Client: How can a small helical binder cover a surface where greasy side chains lie beside an arginine and exposed backbone groups? The greasy parts favor burial, while the polar ones need partners once water is displaced. The target is a DUF3168 domain-containing protein from Acinetobacter, and the minibinder has 68 residues.

Target sequence: MNIPPIFPLLAQSPDVTNLISNPDGTIRAFRFGLADEGTEMPYVVWRNISGTSDNNIDDRPNGDQVVIQIDVYGTDDEIVDKLAKAARYAIELDCNVISYRDIDQDPITAEYHIGFDVMWLLPR

Starting binder: PSELQRRIFNSLLILSEIGFEGDRVIDELARRGAKEEAARLRYEFSKTVNELQQILLRMLKAAKKADQ

Predicted starting complex, target first:
């Protein structure tokens, strides 16, 4: 099955791993947005969004599309921008970027974040 | 990369497929009305997949060290 292998793609990218590696060789990249409280920044999260883009799509069926929402968090706006660009570069050869949310800062936590969505078409 | 490293990376690819298919099953459970159970399964499933991803990376680091 040709699905978007997000974690392996991020793990293969030196530009990504240079920013989110831990000393034990793990990386701060988590599916379904499940970064534990206290997770060191920066980090990447993603989740599959199956059939949830009805608000932005005409009446065509979208059963063969996979949409993945990717978000990058950090305490430094330059690092967050750099990580978001590296993550996009690592993934974009395998899917289409269909939306992009510019850097924003949480008004309570002061954390920076950038998000983008990618789309993958399943064969057949 | 060595055969060992290749096998570990292939395991990461297989895990990506498991994660994707599990998400689709959980989505279907929610659509069929089991929303509270689907939410609990999503949390536990995703936490478990995240842990496995990190374990496989630690294996890969160990394999790279062994190949030096």
């Amino acid at each position: 099955m040709n699905i978007p292998p997000i974690f392996p793609l991020l793990a293969q990218s030196p530009d990504v791993t240079n920013l989110i590696s831990n000393p034990d060789g793990t990386i701060r990249a988590f599916r379904f947005g499940l970064a534990d409280e206290g997770t060191e920044m920066p980090y990447v999260v993603w989740r599959n969004i199956s059939g949830t883009s009805d608000n932005n799509i005409d009446d065509r069926p979208n059963g063969d599309q996979v949409v993945i929402q990717i978000d990058v968090y950090g305490t430094d706006d330059e690092i967050v921008d750099k990580l978001a660009k590296a993550a996009r570069y690592a993934i974009e050869l395998d899917c289409n970027v269909i939306s992009y949310r510019d850097i924003d800062q949480d008004p309570i936590t002061a954390e920076y974040h950038i998000g983008f969505d990618v789309m993958w078409l399943l064969p057949r | 990369p060595s055969e060992l490293q290749r096998r570990i990376f292939n395991s990461l690819l297989i895990l990506s497929e498991i994660g994707f298919e599990g998400d689709r099953v959980i989505d279907e459970l929610a659509r069929r009305g089991a929303k509270e159970e689907a939410a609990r399964l999503r949390y536990e499933f995703s936490k478990t997949v995240n842990e496995l991803q990190q374990i496989l990376l630690r294996m890969l680091k160990a394999a790279k060290k062994a190949d030096q």

Consultant: We can compare each candidate with the baseline, meaning the best design so far. Every structure and verdict on binding here is a prediction, unsupported by experiment.

Client: Binder Val49, in helix 2, rests against target Arg31. What does V49G do?

Consultant: The modelled interface deteriorates sharply, and no reliable bound arrangement emerges. Glycine removes the side chain and favors a looser backbone, so lost packing and a weaker helix may both contribute.

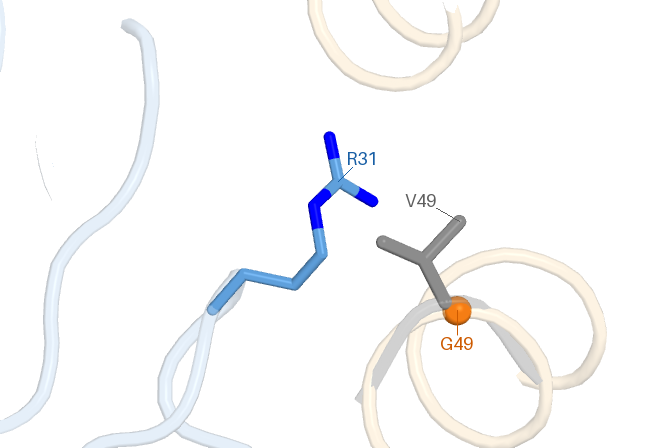
V49G is laid onto the earlier design's pose, with the old side chain gray, the new residue orange and target Arg31 blue. These views use one predicted model apiece and draw its polar contacts as dashes; the text counts only contacts that most of the models share.

Client: In helix 1, binder Leu12 touches target Phe7. How about L12P?

Consultant: The predicted effect is strongly negative, leaving the binder's placement uncertain. Proline lacks the backbone hydrogen that helical bonding requires, so it probably distorts this helix.

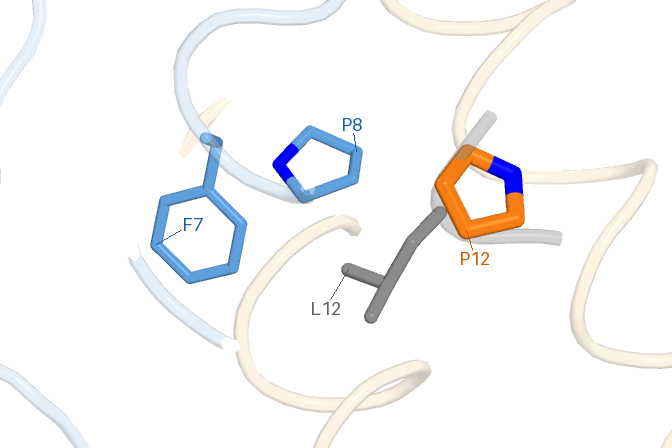
L12P is shown with target Phe7 and Pro8.

Client: Take D27N with K47R. Binder Asp27 hydrogen-bonds to target Ser50, while binder Lys47 only grazes target Leu34.

Consultant: The predicted effect is about neutral, and the baseline stays. Binder Arg47 forms a salt bridge with target Asp36, but binder Asn27 hardly reaches Ser50, and binder Asp23 loses its hydrogen bond to target Asn48. The gain and losses may cancel.

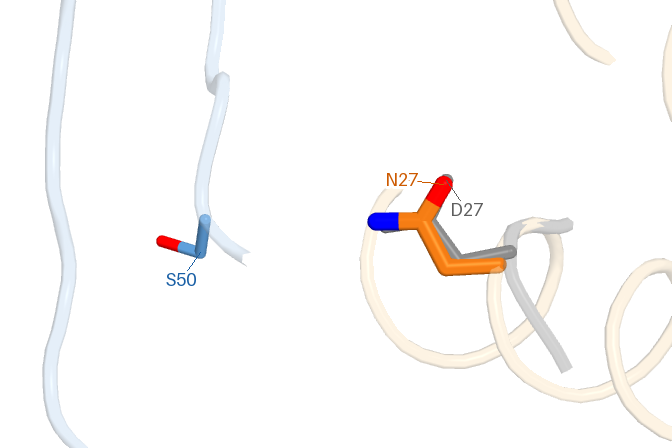
D27N appears beside target Ser50.

Client: What about S46F with Q54E? Binder Ser46 hydrogen-bonds to target Arg31 and touches the target's Phe32 and Leu34. Binder Gln54 lies against the target's Phe7 and Thr26 and bonds to its Ile27 backbone.

Consultant: The modelled interface deteriorates greatly, with no dependable pose to inspect. Phenylalanine may crowd the serine's space, and glutamate cannot donate a hydrogen bond as glutamine can. This candidate does not separate the two.

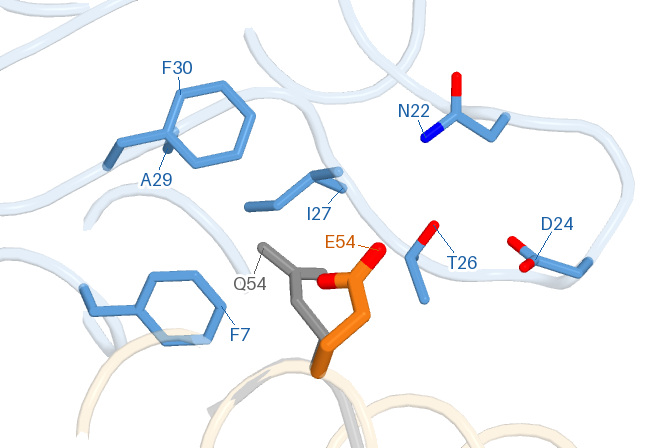
Q54E is laid onto the earlier design's pose near target Phe7, Asp24, Thr26 and Ile27.

Client: Binder Asp23 makes a salt bridge with target Arg31 and a hydrogen bond to target Asn48. What follows from D23Y?

Consultant: The predicted effect is negative. Tyrosine finds no lasting partner, and the binder's Gly19 backbone loses its bond to target Arg31. Contacts with target Ser50 and Phe32 also go. The carboxylate probably helps hold the arginine where other binder groups can meet it.

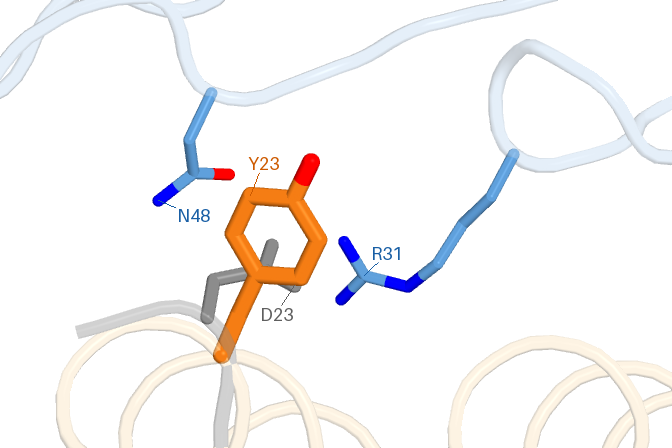
D23Y is drawn with target Arg31 and Asn48.

Client: Binder Asn10 has no consistent contact with the target. Does N10E matter?

Consultant: The modelled interface is essentially unchanged, so the starting design remains the baseline. Glutamate finds no partner either, which probably explains why its charge is tolerated.

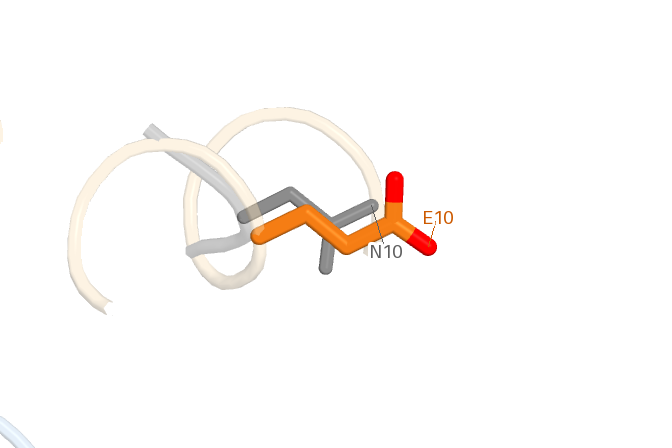
N10E is shown with no target residue close enough to draw.

Client: Suppose S16Y comes with Q53W. Binder Ser16 sits against target Pro5, and binder Gln53 against target Phe7.

Consultant: There is a large negative predicted effect, and the binder cannot be placed with confidence. These aromatic rings may be too big for closely fitting surfaces, though either change alone could be responsible.

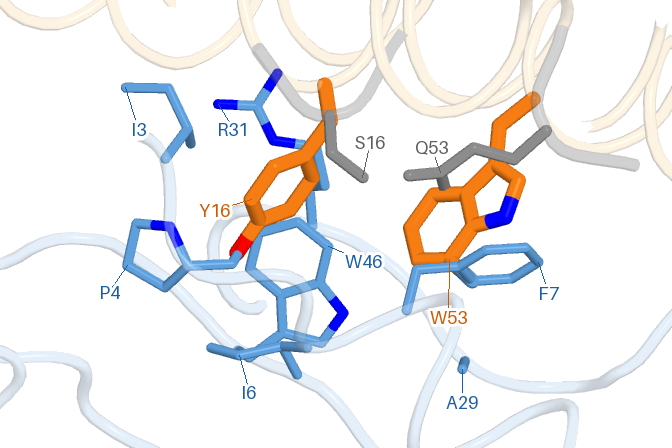
S16Y and Q53W appear among target residues including Ile3, Phe7, Arg31 and Trp46.

Client: Back at binder Leu12, against target Phe7, what does L12M give?

Consultant: The modelled interface improves, and this becomes the baseline. Binder Met12 reaches both Phe7 and Pro8 of the target, suggesting that a longer, flexible chain fits this nonpolar patch better. Elsewhere, binder Arg24 gains a salt bridge with target Asp64, and binder Lys61 bonds to the target's Gly25 backbone. The binder's Gly19 bond and some packing against target Thr26 disappear, so the effect may not be purely local.

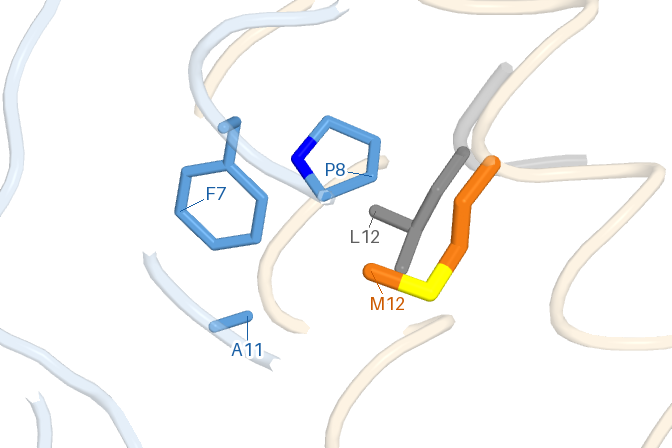
L12M is shown beside target Phe7, Pro8 and Ala11.

Client: Now consider F45R with K61T. Binder Phe45 just brushes target Arg31, and binder Lys61 has that bond to target Gly25.

Consultant: Together they have a negative predicted effect. Neither new residue keeps a steady contact. Threonine is probably too short to reach the loop, and an arginine near target Arg31 could be repelled, but their shares are unknown.

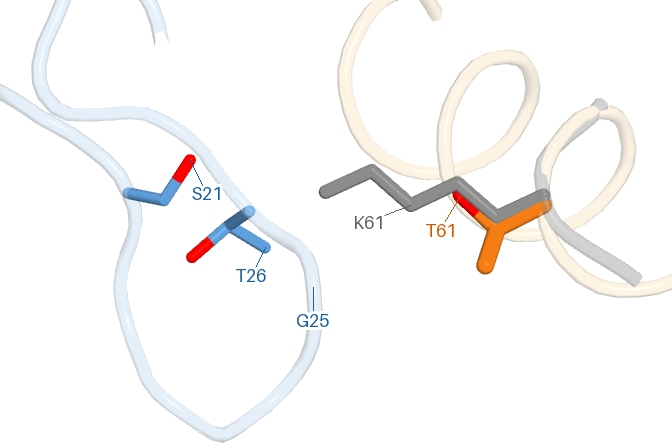
K61T is drawn with target Ser21, Gly25 and Thr26.

Client: In this baseline, neither Ile14 nor Arg42 of the binder holds a stable target contact. What happens with I14R and R42Q?

Consultant: The predicted effect is positive, and both changes join the baseline. Binder Gln42 settles against target Phe32, while binder Arg14 remains unengaged. The binder regains the Gly19 bond to target Arg31 and Arg58 packing against target Thr26, but loses its links to target Asn48 and Asp64. Removing a positive charge near target Arg31 may help, although neither change is tested alone.

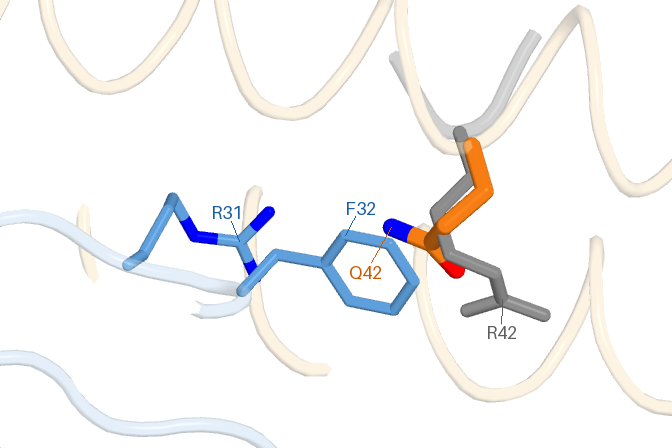
R42Q appears with target Arg31 and Phe32.

Client: Binder Phe20 nestles against the target's Ile3, Val66 and Leu122. How does F20V fare?

Consultant: The modelled interface deteriorates. Valine keeps only target Ile3. It is hydrophobic too, but apparently too short to span the patch that the ring covers.

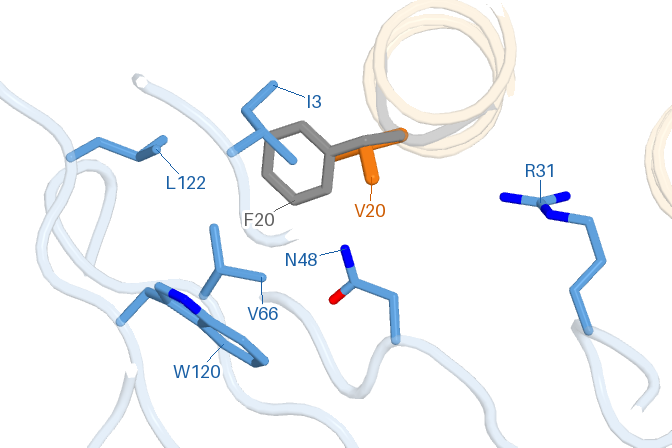
F20V is shown among target residues including Ile3, Val66, Trp120 and Leu122.

Client: And E17L with Q54L? Binder Glu17 touches target Ile3, while binder Gln54 still meets target Phe7 and Thr26 and bonds to the target's Ile27 backbone.

Consultant: This pair has a strongly negative predicted effect. The leucines preserve those packing partners, but the bond to Ile27 is gone, as are the binder's Gly19 bond and contacts with target Phe32. Binder Asn50 gains target Leu34. Covering a backbone polar group without a partner is a plausible cost, though E17L may contribute.

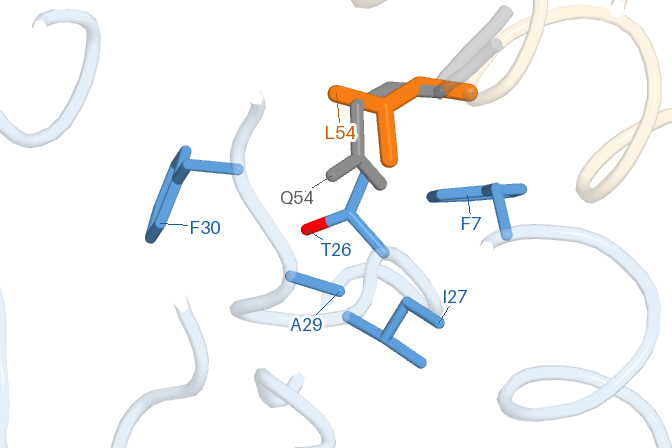
Q54L is drawn near target Phe7, Thr26 and Ile27.

Client: Binder Leu57 lies against the target's Phe7, Ala11 and Ile27. What about L57V?

Consultant: Its predicted effect is negative. Valine retains only target Phe7, although binder Ser16 picks up target Pro8. Leucine's extra reach probably fills this hollow better, and valine is also less suited to a helix.

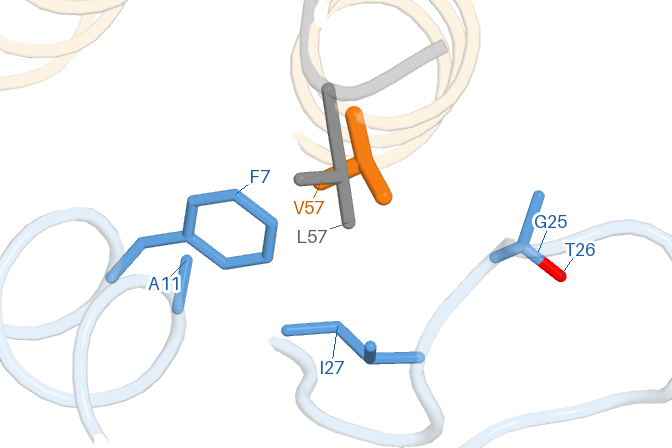
L57V appears near target Phe7, Ala11 and Ile27.

Client: Consider Y43I with S46W. Binder Tyr43 touches target Leu34, and binder Ser46 bonds to target Arg31 while resting against target Phe32.

Consultant: Here the modelled interface deteriorates. Tryptophan contacts target Phe32 and Leu34, but isoleucine has no steady partner, and the serine's hydrogen bond is gone. Target Arg31 also loses binder Gly19 and Val49, and binder Gln42 leaves Phe32. The bulky ring may disturb the fit around the arginine, though the loss of tyrosine could matter too.

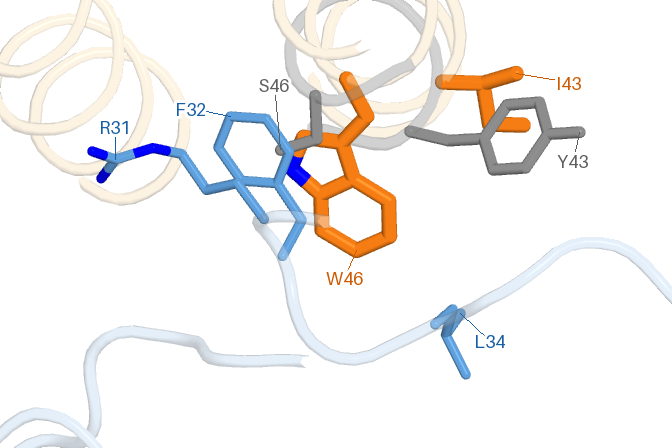
S46W and Y43I are shown with target Arg31, Phe32 and Leu34.

Client: What if binder Phe20, on the target's Ile3, Val66 and Leu122, takes the change F20M?

Consultant: The predicted effect is negative. Methionine keeps target Ile3 and Val66 and trades Leu122 for target Asn48, while binder Glu17 gains target Met1. Taken with the valine result, this suggests that the patch prefers a broad, rigid ring.

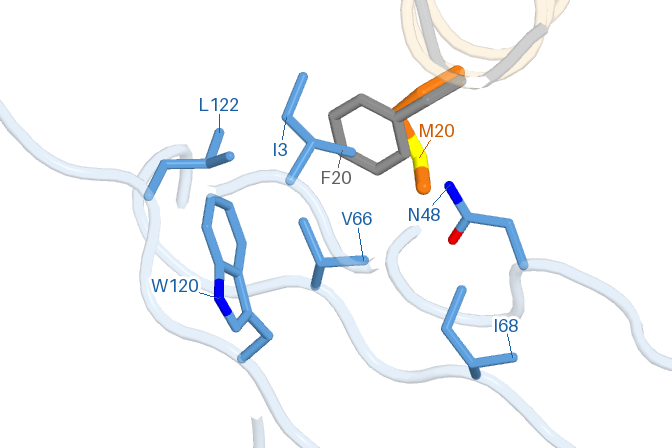
F20M is drawn among target residues including Ile3, Asn48, Val66 and Leu122.

Client: Binder Gln53 leans on target Phe7. What does Q53N do?

Consultant: The modelled interface improves, making this the new baseline. Asparagine touches the same target residue, so the contacts do not explain the gain. A shorter amide may simply fit more easily.

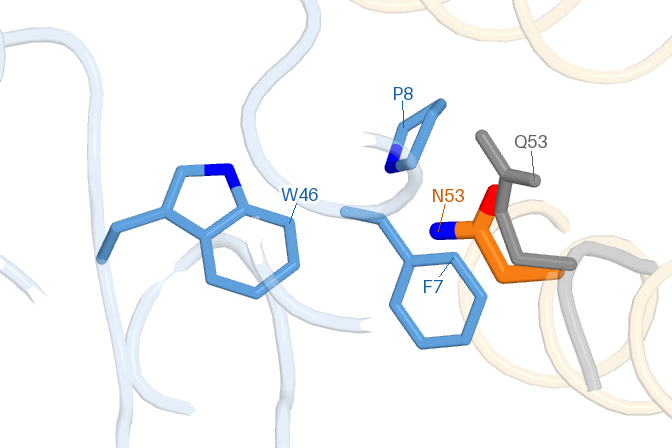
Q53N appears with target Phe7, Pro8 and Trp46.

Client: How about F9Y with D23T? Binder Phe9 covers target Pro8 and Gln12, and binder Asp23 has its salt bridge with target Arg31.

Consultant: The combination has a negative predicted effect. Tyrosine keeps the same partners, whereas threonine makes no lasting contact. The binder also loses its Gly19 bond to target Arg31 and its Gln42 contact with target Phe32. The resemblance to D23Y points toward the missing carboxylate, without clearing F9Y.

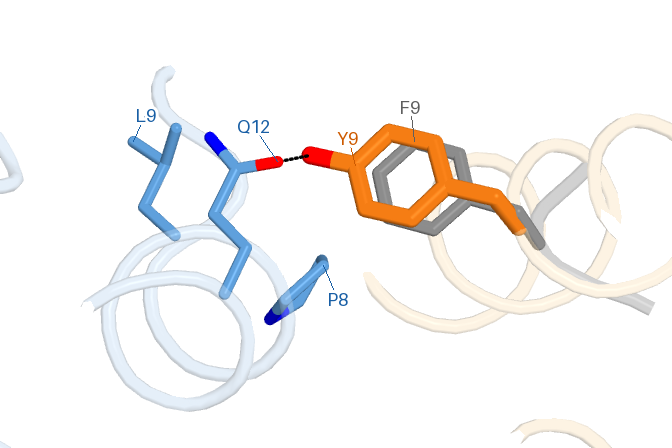
F9Y is shown beside target Pro8, Leu9 and Gln12.

Client: Binder Ser46 now lies against target Arg31 and Phe32, still hydrogen-bonding to the arginine. What does S46M do alone?

Consultant: The modelled interface deteriorates severely. Methionine touches target Arg31 and Leu34 but supplies no hydrogen bond, and both it and binder Gln42 lack the contact with target Phe32. Binder Asp23 regains its bond to target Asn48. A need for a small polar residue would fit this result and the candidates with phenylalanine or tryptophan here.

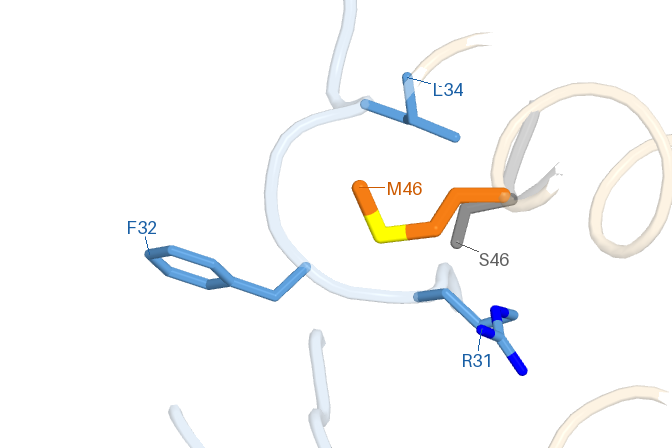
S46M is drawn with target Arg31, Phe32 and Leu34.

Client: Take L13V with V49R. Binder Leu13 spans target Pro5 and Pro8, and binder Val49 rests on target Arg31.

Consultant: The predicted effect is negative and large. The new valine reaches only target Pro5, and the new arginine merely skims target Arg31 and Trp46. Binder Gly19 and Ser46 lose their bonds to Arg31, while binder Gln42 shifts onto it from target Phe32. Repulsion between the arginines is plausible, but reduced proline packing may add to the cost.

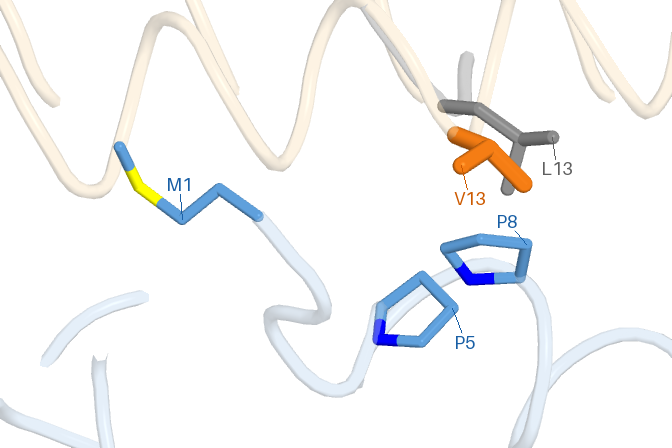
L13V appears beside target Met1, Pro5 and Pro8.

Client: Which design ranks highest overall?

Consultant: The one carrying L12M, I14R, R42Q and Q53N. Its modelled interface improves greatly over the start and is predicted with confidence.

Its sequence is: PSELQRRIFNSMLRLSEIGFEGDRVIDELARRGAKEEAARLQYEFSKTVNELNQILLRMLKAAKKADQ

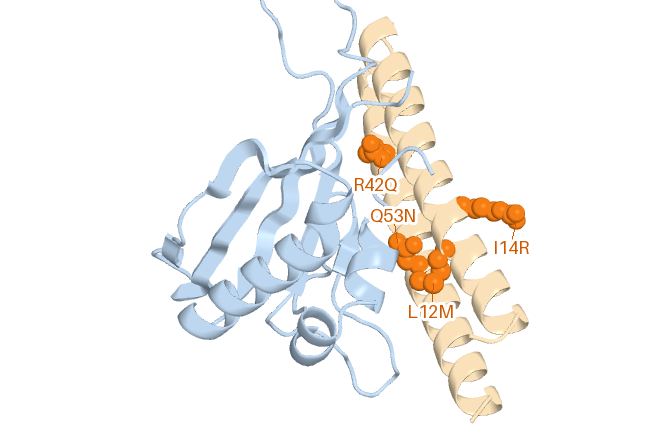
The whole final complex has the target in pale blue and the binder in pale orange, with side chains that differ from the start as orange spheres.

Client: So what does this target want from a binder?

Consultant: The predictions favor nonpolar side chains with enough reach over the target's greasy patches. Binder Phe9, Met12, Leu13 and Leu57 cover the surface around target Pro5, Phe7, Pro8 and Ala11, with a compact Asn53 from the binder alongside. Binder Phe20 supplies a ring for target Ile3 and Val66.

Around target Arg31, they favor a close, largely polar fit from the binder: a carboxylate at Asp23, a small hydroxyl at Ser46, the Gly19 backbone, nonpolar support from Val49, and the Asn50 amide bonding to the arginine's backbone. Binder Gln42 suits neighboring target Phe32, though its benefit is not separated from that of I14R. Along the target loop, binder Gln54 and Lys61 bond to the backbone of target Ile27 and Gly25, with the evidence for keeping them coming from paired changes.

The predictions disfavor proline at binder position 12, glycine at 49, smaller side chains at 20 or 57, bulk at 46 and loss of the acid at 23. Paired changes also caution against large rings at binder positions 16 and 53, and against added positive charge beside target Arg31.